# Side-chain swaps in a minibinder for the PDLIM7 PDZ domain

A phenylalanine stands out on a short helix in the PDZ domain of human PDZ and LIM domain protein 7, offering an aromatic face in an otherwise largely polar site. Our binder is an 86-residue helical protein. All structures and binding outcomes here are computer predictions, not measurements.

Target sequence: MDSFKVVLEGPAPWGFRLQGGKDFNVPLSISRLTPGGKAAQAGVAVGDWVLSIDGENAGSLTHIEAQNKIRACGERLSLGLSRAQ

Starting binder: SFKKIDEEFLEILKEEIKKELPDLTDEEIEELAARMLEIAIEIYKADSEQLDPNELTEENYFEFNMDYLEQVKKSGLFQKEAKKIR

Co-folded model of the target and the binder:
Amino acid sequence: MDSFKVVLEGPAPWGFRLQGGKDFNVPLSISRLTPGGKAAQAGVAVGDWVLSIDGENAGSLTHIEAQNKIRACGERLSLGLSRAQ
Amino acid sequence: SFKKIDEEFLEILKEEIKKELPDLTDEEIEELAARMLEIAIEIYKADSEQLDPNELTEENYFEFNMDYLEQVKKSGLFQKEAKKIR
Repeated sequence: MDSFKVVLEGPAPWGFRLQGGKDFNVPLSISRLTPGGKAAQAGVAVGDWVLSIDGENAGSLTHIEAQNKIRACGERLSLGLSRAQ
Repeated sequence: SFKKIDEEFLEILKEEIKKELPDLTDEEIEELAARMLEIAIEIYKADSEQLDPNELTEENYFEFNMDYLEQVKKSGLFQKEAKKIR
């Protein structure tokens, strides 16, 4: 139950793929990372749960709603993450 | 090709729908499978914006489709979307 924040500097692409969301009845999580991409360099790992996007709670977002939030972020993307021990 | 991958995935979706919703007619299965494919394509396009274009290979697309199918099966999304077809 370790939560932490990463900030990615733009522009996109951010270098990750999501899975899950409200529509799939599972938490949003990181399912893939671009090797050497922005997310990977910031320390994001496959399996991290996405708790917030730009400070907004992500727990009730559908998959597409989450992607729309990410698309709207502009030149910085802030992700609140949680990682299992 | 991506179009060939879509055609093959459509057949996989039909087979899985028939297993989970055996009381659907063949016409309903076709319609639901097409709907599920449309949703997959919409999600794939959104997800792809976050990846380097060099990663958008046919292998990546196939992996995405299989991961999507697993999420659909685990969440009951076939049942949810079947109600919209009626």

The phenylalanine is target F24. The binder's second helix runs along target H63, I64 and Q67, while its third passes target R17 and R32 on the way to F24. Every swap is in the binder, and each variant is compared with the incumbent, the best design so far.

## D47L+E55L

Binder D47, in the second helix, touches target R17 and hydrogen-bonds to target H63 and Q67. Loop residue E55 pairs with target R32 and bonds to target T34. This variant is predicted to bind far less tightly than the incumbent, and no reliable pose emerges. Leucine side chains cannot make those polar bonds, though either swap could be responsible.

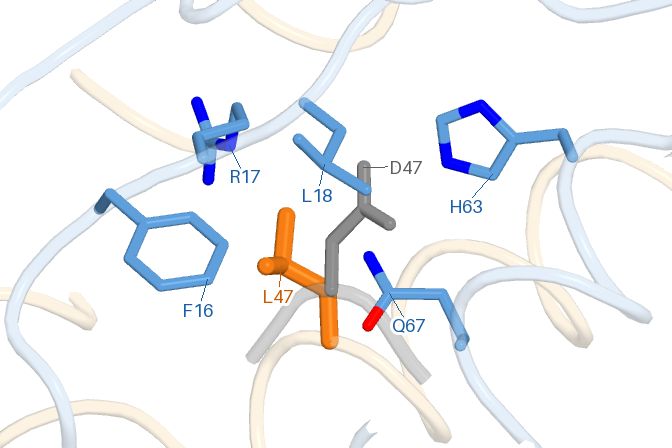
D47L, overlaid on the earlier pose near target R17, H63 and Q67, with the old side chain gray, the new one orange and target residues blue. Here and below, any dashes link polar atoms that lie close in one sampled model; some don't hold up in repeat predictions, and the text doesn't count them.

## V72A

Binder V72, in the third helix, only grazes target F24. I'd call V72A a loser for predicted binding. Alanine still grazes the ring, while binder D47 loses touch with target R17. Valine may support the binder's own packing, but the contacts offer little explanation.

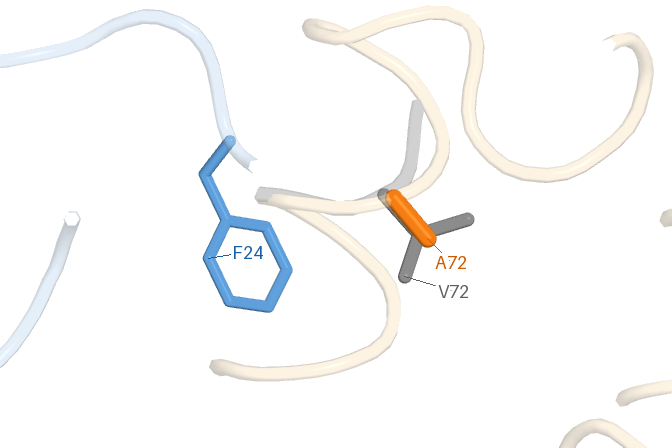
V72A beside target F24.

## I43K+Y44W

In the second helix, binder I43 nestles against target F24, H63 and I64, and Y44 brushes target R17. There is reason to expect much weaker binding from this pair. Lysine keeps those neighbors and adds a salt bridge to target D23, while tryptophan makes no lasting contact. Burying a charge may be costly, but the tryptophan could also be at fault.

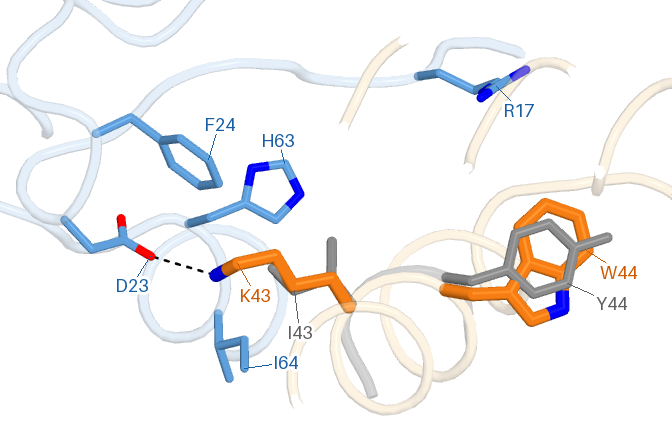
I43K+Y44W with target R17, D23, F24, H63 and I64.

## L51V

Binder L51, in the loop after the second helix, rests on target F16. Introduced into the binder, L51V compromises predicted affinity. Valine meets target R17 instead, and binder D47 lets go of target H63. The shorter branch probably reseats this stretch less favorably.

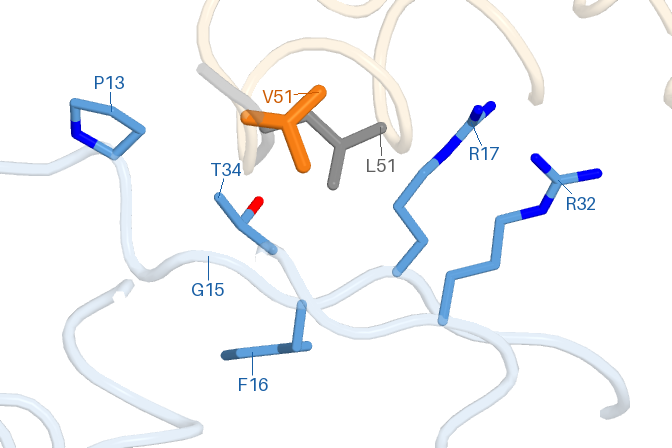
L51V near target F16 and R17.

## Y68F+S75W

Binder Y68 and S75, in the third helix, both lean on target F24, and the serine's backbone bonds to target N25. In this variant, predicted recognition of the target is far poorer than in the incumbent. The complex cannot be modelled with confidence. Tryptophan may crowd the space serine occupied, though the pair cannot establish that.

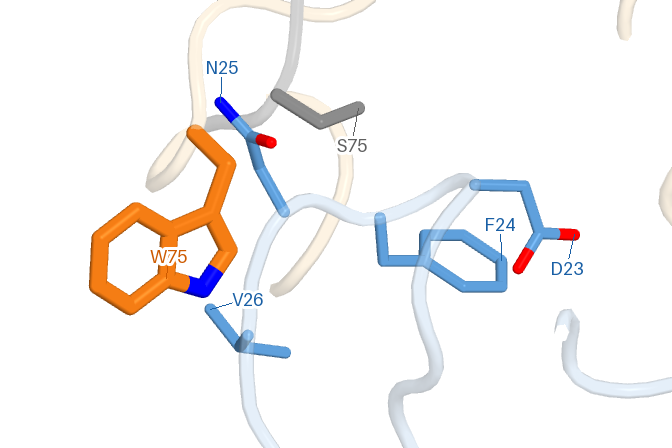
S75W near target D23, F24, N25 and V26.

## Q50Y+E55Q

Binder Q50 ends the second helix, bonding backbone to backbone with target W14, G15 and F16, and also hydrogen-bonding to target Q67. E55 pairs with target R32. The variant is predicted to bind much less tightly, with no trustworthy pose. A rigid ring may fit poorly at 50, and glutamine at 55 gives up the charge.

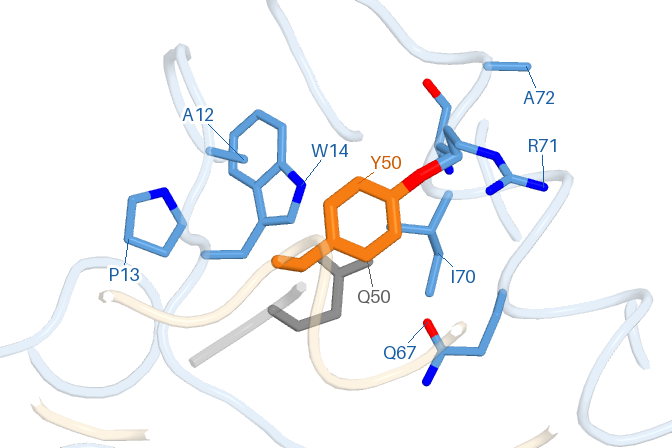
Q50Y near target W14, Q67, I70 and R71.

## Q50I+S75F

Binder Q50 bonds to target W14 and Q67, while S75 sits against target F24 and N25. I'd call this pair a heavy loser for predicted binding. Again the placement is uncertain. Isoleucine lacks glutamine's amide and phenylalanine adds bulk at 75, so either is a plausible cause.

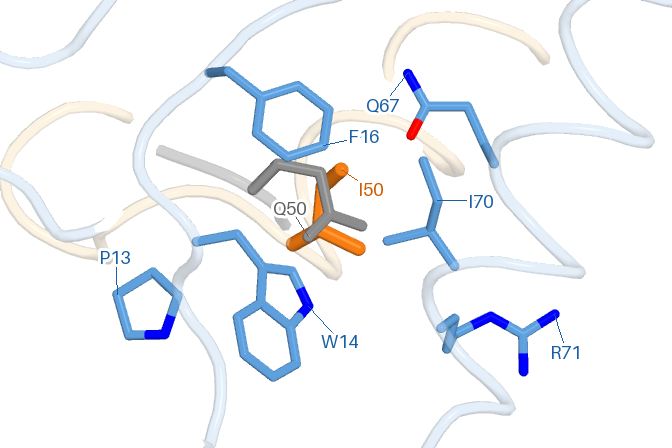
Q50I near target W14, F16, Q67 and I70.

## E63L

Binder E63, in the third helix, forms a salt bridge with target R32. There is reason to expect that E63L weakens binding. Leucine lies against the arginine, and binder D67 takes up the bridge, but binder Q50 loses its bonds to target G15 and Q67. Nonpolar contact seems a poor substitute for an acid here.

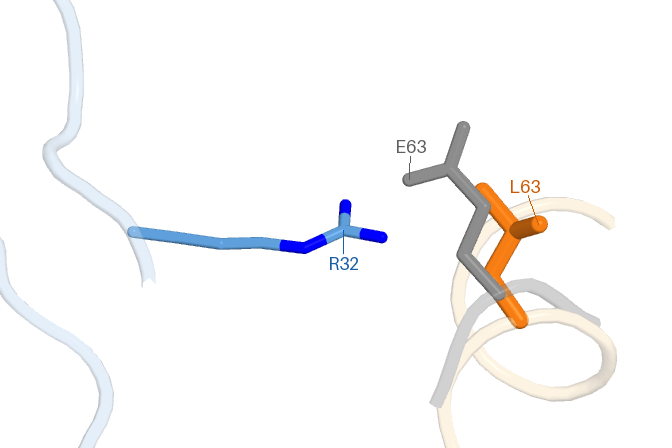
E63L beside target R32.

## Y68F

The ring of binder Y68 lies against target F24. Introduced alone, Y68F roughly conserves predicted affinity. Phenylalanine keeps the contact, so the hydroxyl appears dispensable. This points to S75W as the likelier problem in Y68F+S75W.

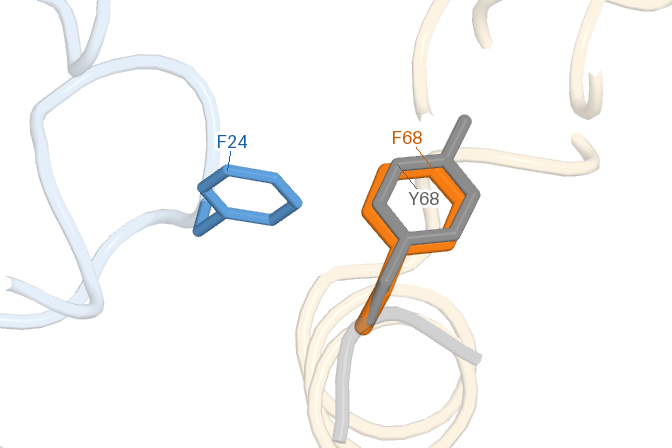
Y68F beside target F24.

## N65Q+S75G

Binder N65, in the third helix, has no regular target partner, while S75 touches target F24 and bonds to target N25. In this variant, predicted recognition improves, and it becomes the incumbent. Q65 stays out of contact and G75 keeps the backbone bond. Binder Q71 now reaches target Q19, and binder K74 reaches target V26. Removing the side chain at 75 may let the helix settle closer, consistent with the poor showing of large rings there, but neither swap is isolated.

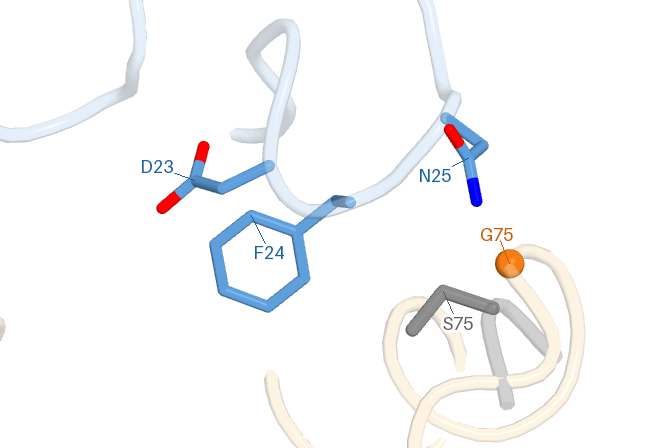
S75G near target D23, F24 and N25.

## F64W

Binder F64, in the third helix, rests against target R17. The F64W variant is predicted to bind more tightly, and it is carried forward with N65Q+S75G. Tryptophan itself only skims R17, but binder E63 now lies against target R32 and binder D67 bridges to it. Binder Q50 gives up backbone bonds to target W14 and G15. The benefit is probably indirect, with the larger ring shifting how the acids meet the arginines.

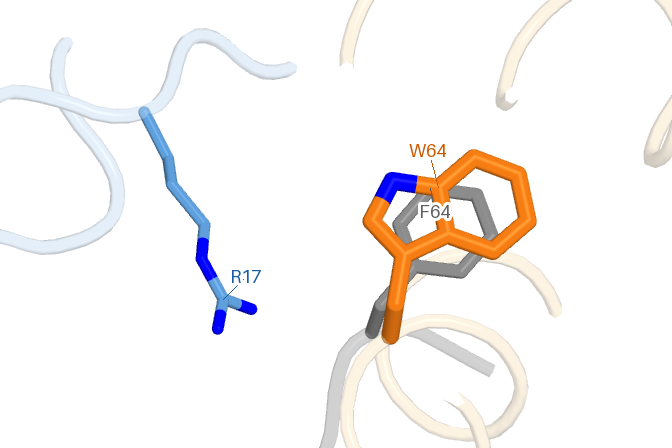
F64W beside target R17.

## D47Q

In the new incumbent, binder D47 hydrogen-bonds to target H63 and Q67. I'd call D47Q a loser for predicted binding. Glutamine keeps a bond to Q67 and reaches target R17 and the backbone of target L18, but abandons H63. The longer, neutral side chain seems to trade away a valuable partner.

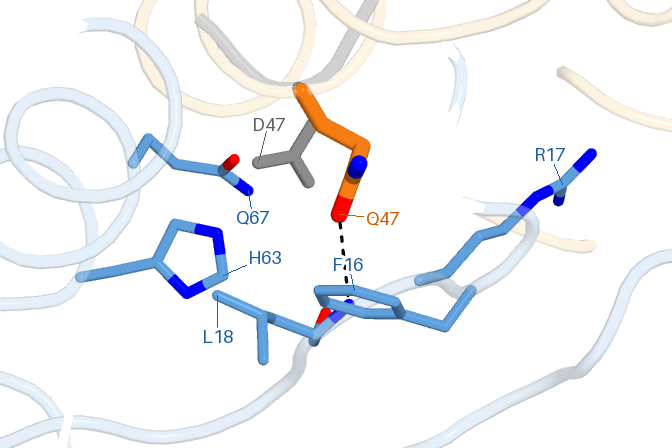
D47Q among target R17, L18, H63 and Q67.

## Y44V

Binder Y44 now has no consistent contact with the target. There is reason to expect that Y44V makes binding weaker. Valine makes no contact either, yet binder D47 turns toward target R17 and binder E63 loses its bridge to that arginine. Tyrosine may help hold the interface residues in place.

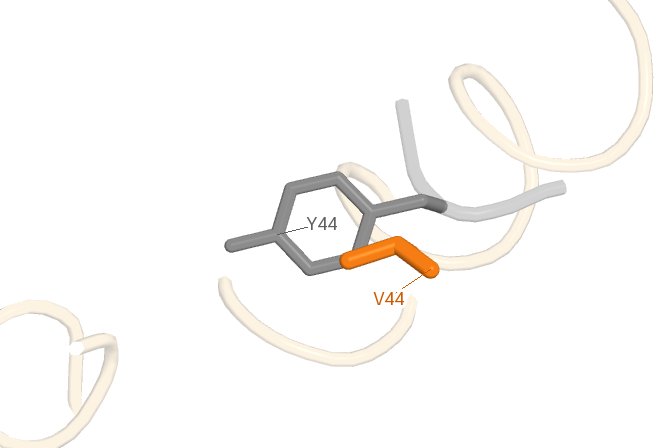
Y44V, with no target residue close enough to draw.

## E55T+D67E

Binder E55 bonds to target T34, and D67, in the third helix, bridges target R17 and R32. Together these swaps compromise predicted affinity. Threonine falls out of contact, and although E67 keeps both partners, binder E63 loses its bridge to R17. Either the shorter loop residue or the longer acid could be unsettling this network.

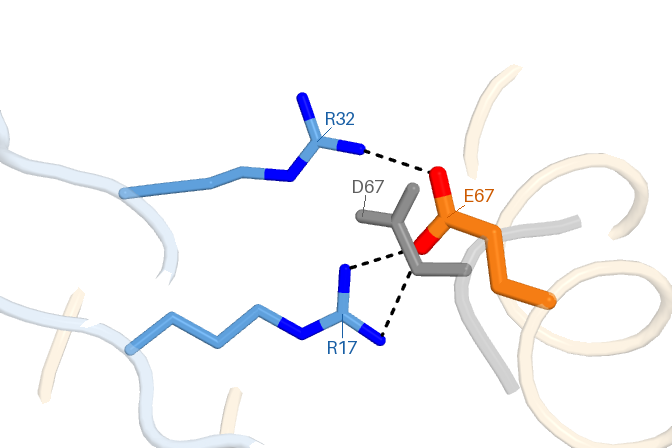
D67E with target R17 and R32.

## F62A

Binder F62, in the third helix, makes no sustained contact with the target. In the F62A variant, predicted recognition is about equal to the incumbent's. Alanine leaves the contacts unchanged, suggesting that the ring contributes little to binding. The incumbent stays.

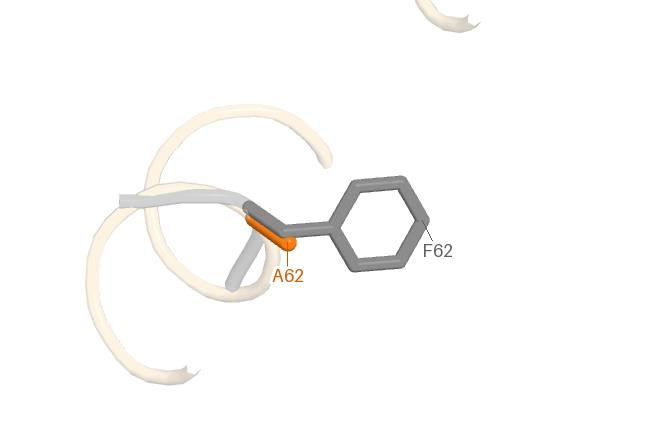
F62A, with no target residue near enough to show.

## L77F

Binder L77, in the fourth helix, sits against target F24. The L77F variant is predicted to bind less tightly. The ring meets target D23 instead, and binder G75 loses its bond to target N25. Phenylalanine probably fits this corner less well than leucine.

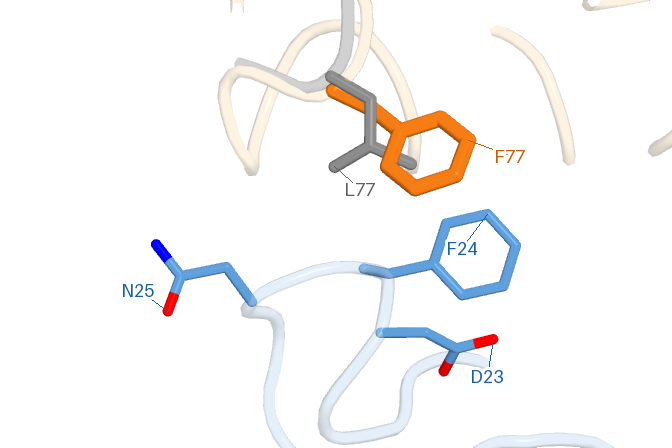
L77F near target D23, F24 and N25.

## D47E

Binder D47 holds target H63 and Q67 through hydrogen bonds. I'd call D47E a major loser for predicted binding. Glutamate loses those bonds and pairs with target R17, which loses its bridge to binder E63. The charge is unchanged, so length is the likely issue: like glutamine, glutamate appears to overshoot H63.

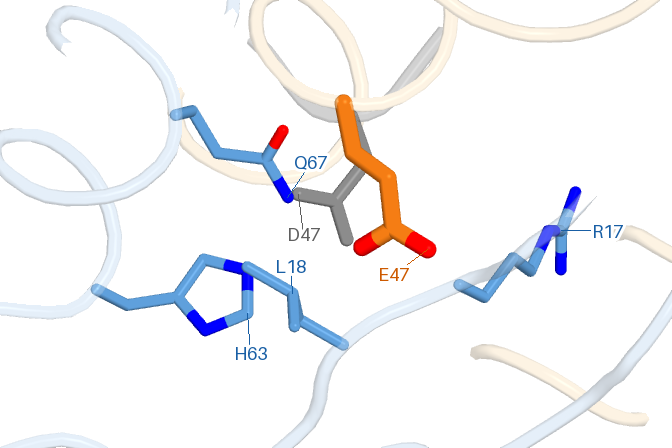
D47E among target R17, L18, H63 and Q67.

## L77A

Binder L77 supplies a nonpolar contact to target F24. There is reason to expect that L77A weakens binding. Alanine no longer reaches the target. Taken with L77F, this suggests that leucine's size and shape suit the position.

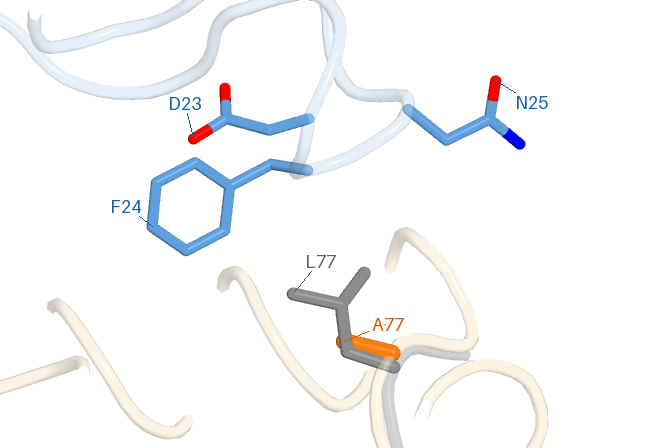
L77A near target D23, F24 and N25.

## E31A+M36L

Binder E31 and M36, in the second helix, have no persistent target contacts. These swaps leave predicted affinity about the same, and the incumbent stays. Neither new residue engages the target, and the small shifts at target T34 and R17 seem to matter little overall.

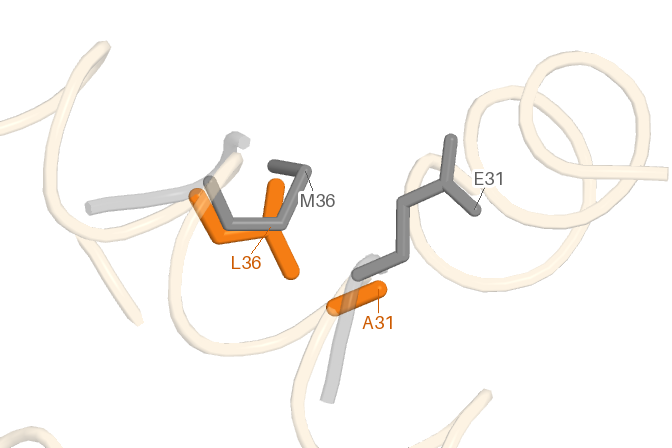
E31A+M36L, with no target residue close enough to draw.

## What the target wants from a binder

The best design carries F64W+N65Q+S75G. It is predicted to bind better than the starting binder, with a confidently modelled interface.

Final binder: SFKKIDEEFLEILKEEIKKELPDLTDEEIEELAARMLEIAIEIYKADSEQLDPNELTEENYFEWQMDYLEQVKKGGLFQKEAKKIR

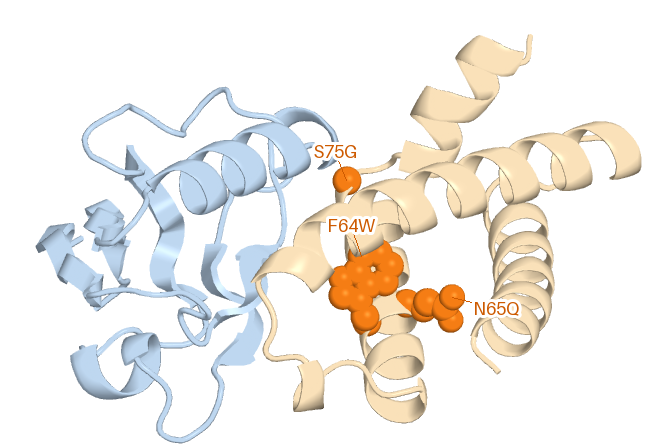
The final complex, with the target pale blue, the binder pale orange and the side chains changed from the start as orange spheres.

Around target F24, the predictions favor a nonpolar surround from the binder: isoleucine at 43, tyrosine or phenylalanine at 68, and leucine at 77. Glycine at 75 keeps the backbone bond to target N25, although it appears only alongside N65Q.

At target H63 and Q67, they favor a short acid, aspartate, at binder position 47. Binder Q50 also bonds to Q67, and binder E49 pairs with target R71. Across target R17 and R32, they favor the binder's acids E63 and D67, with tryptophan at 64 and leucine at 51 nearby, and E55 bonding to target T34.

The predictions argue against lengthening binder residue 47, making 63 nonpolar, or resizing 77. Lysine at 43, hydrophobic residues at 50, replacements at 55 and large rings at 75 also look unfavorable, but only on the evidence of paired swaps. Finally, avoid trimming binder Y44 or V72: despite little direct contact, both appear to support the interface.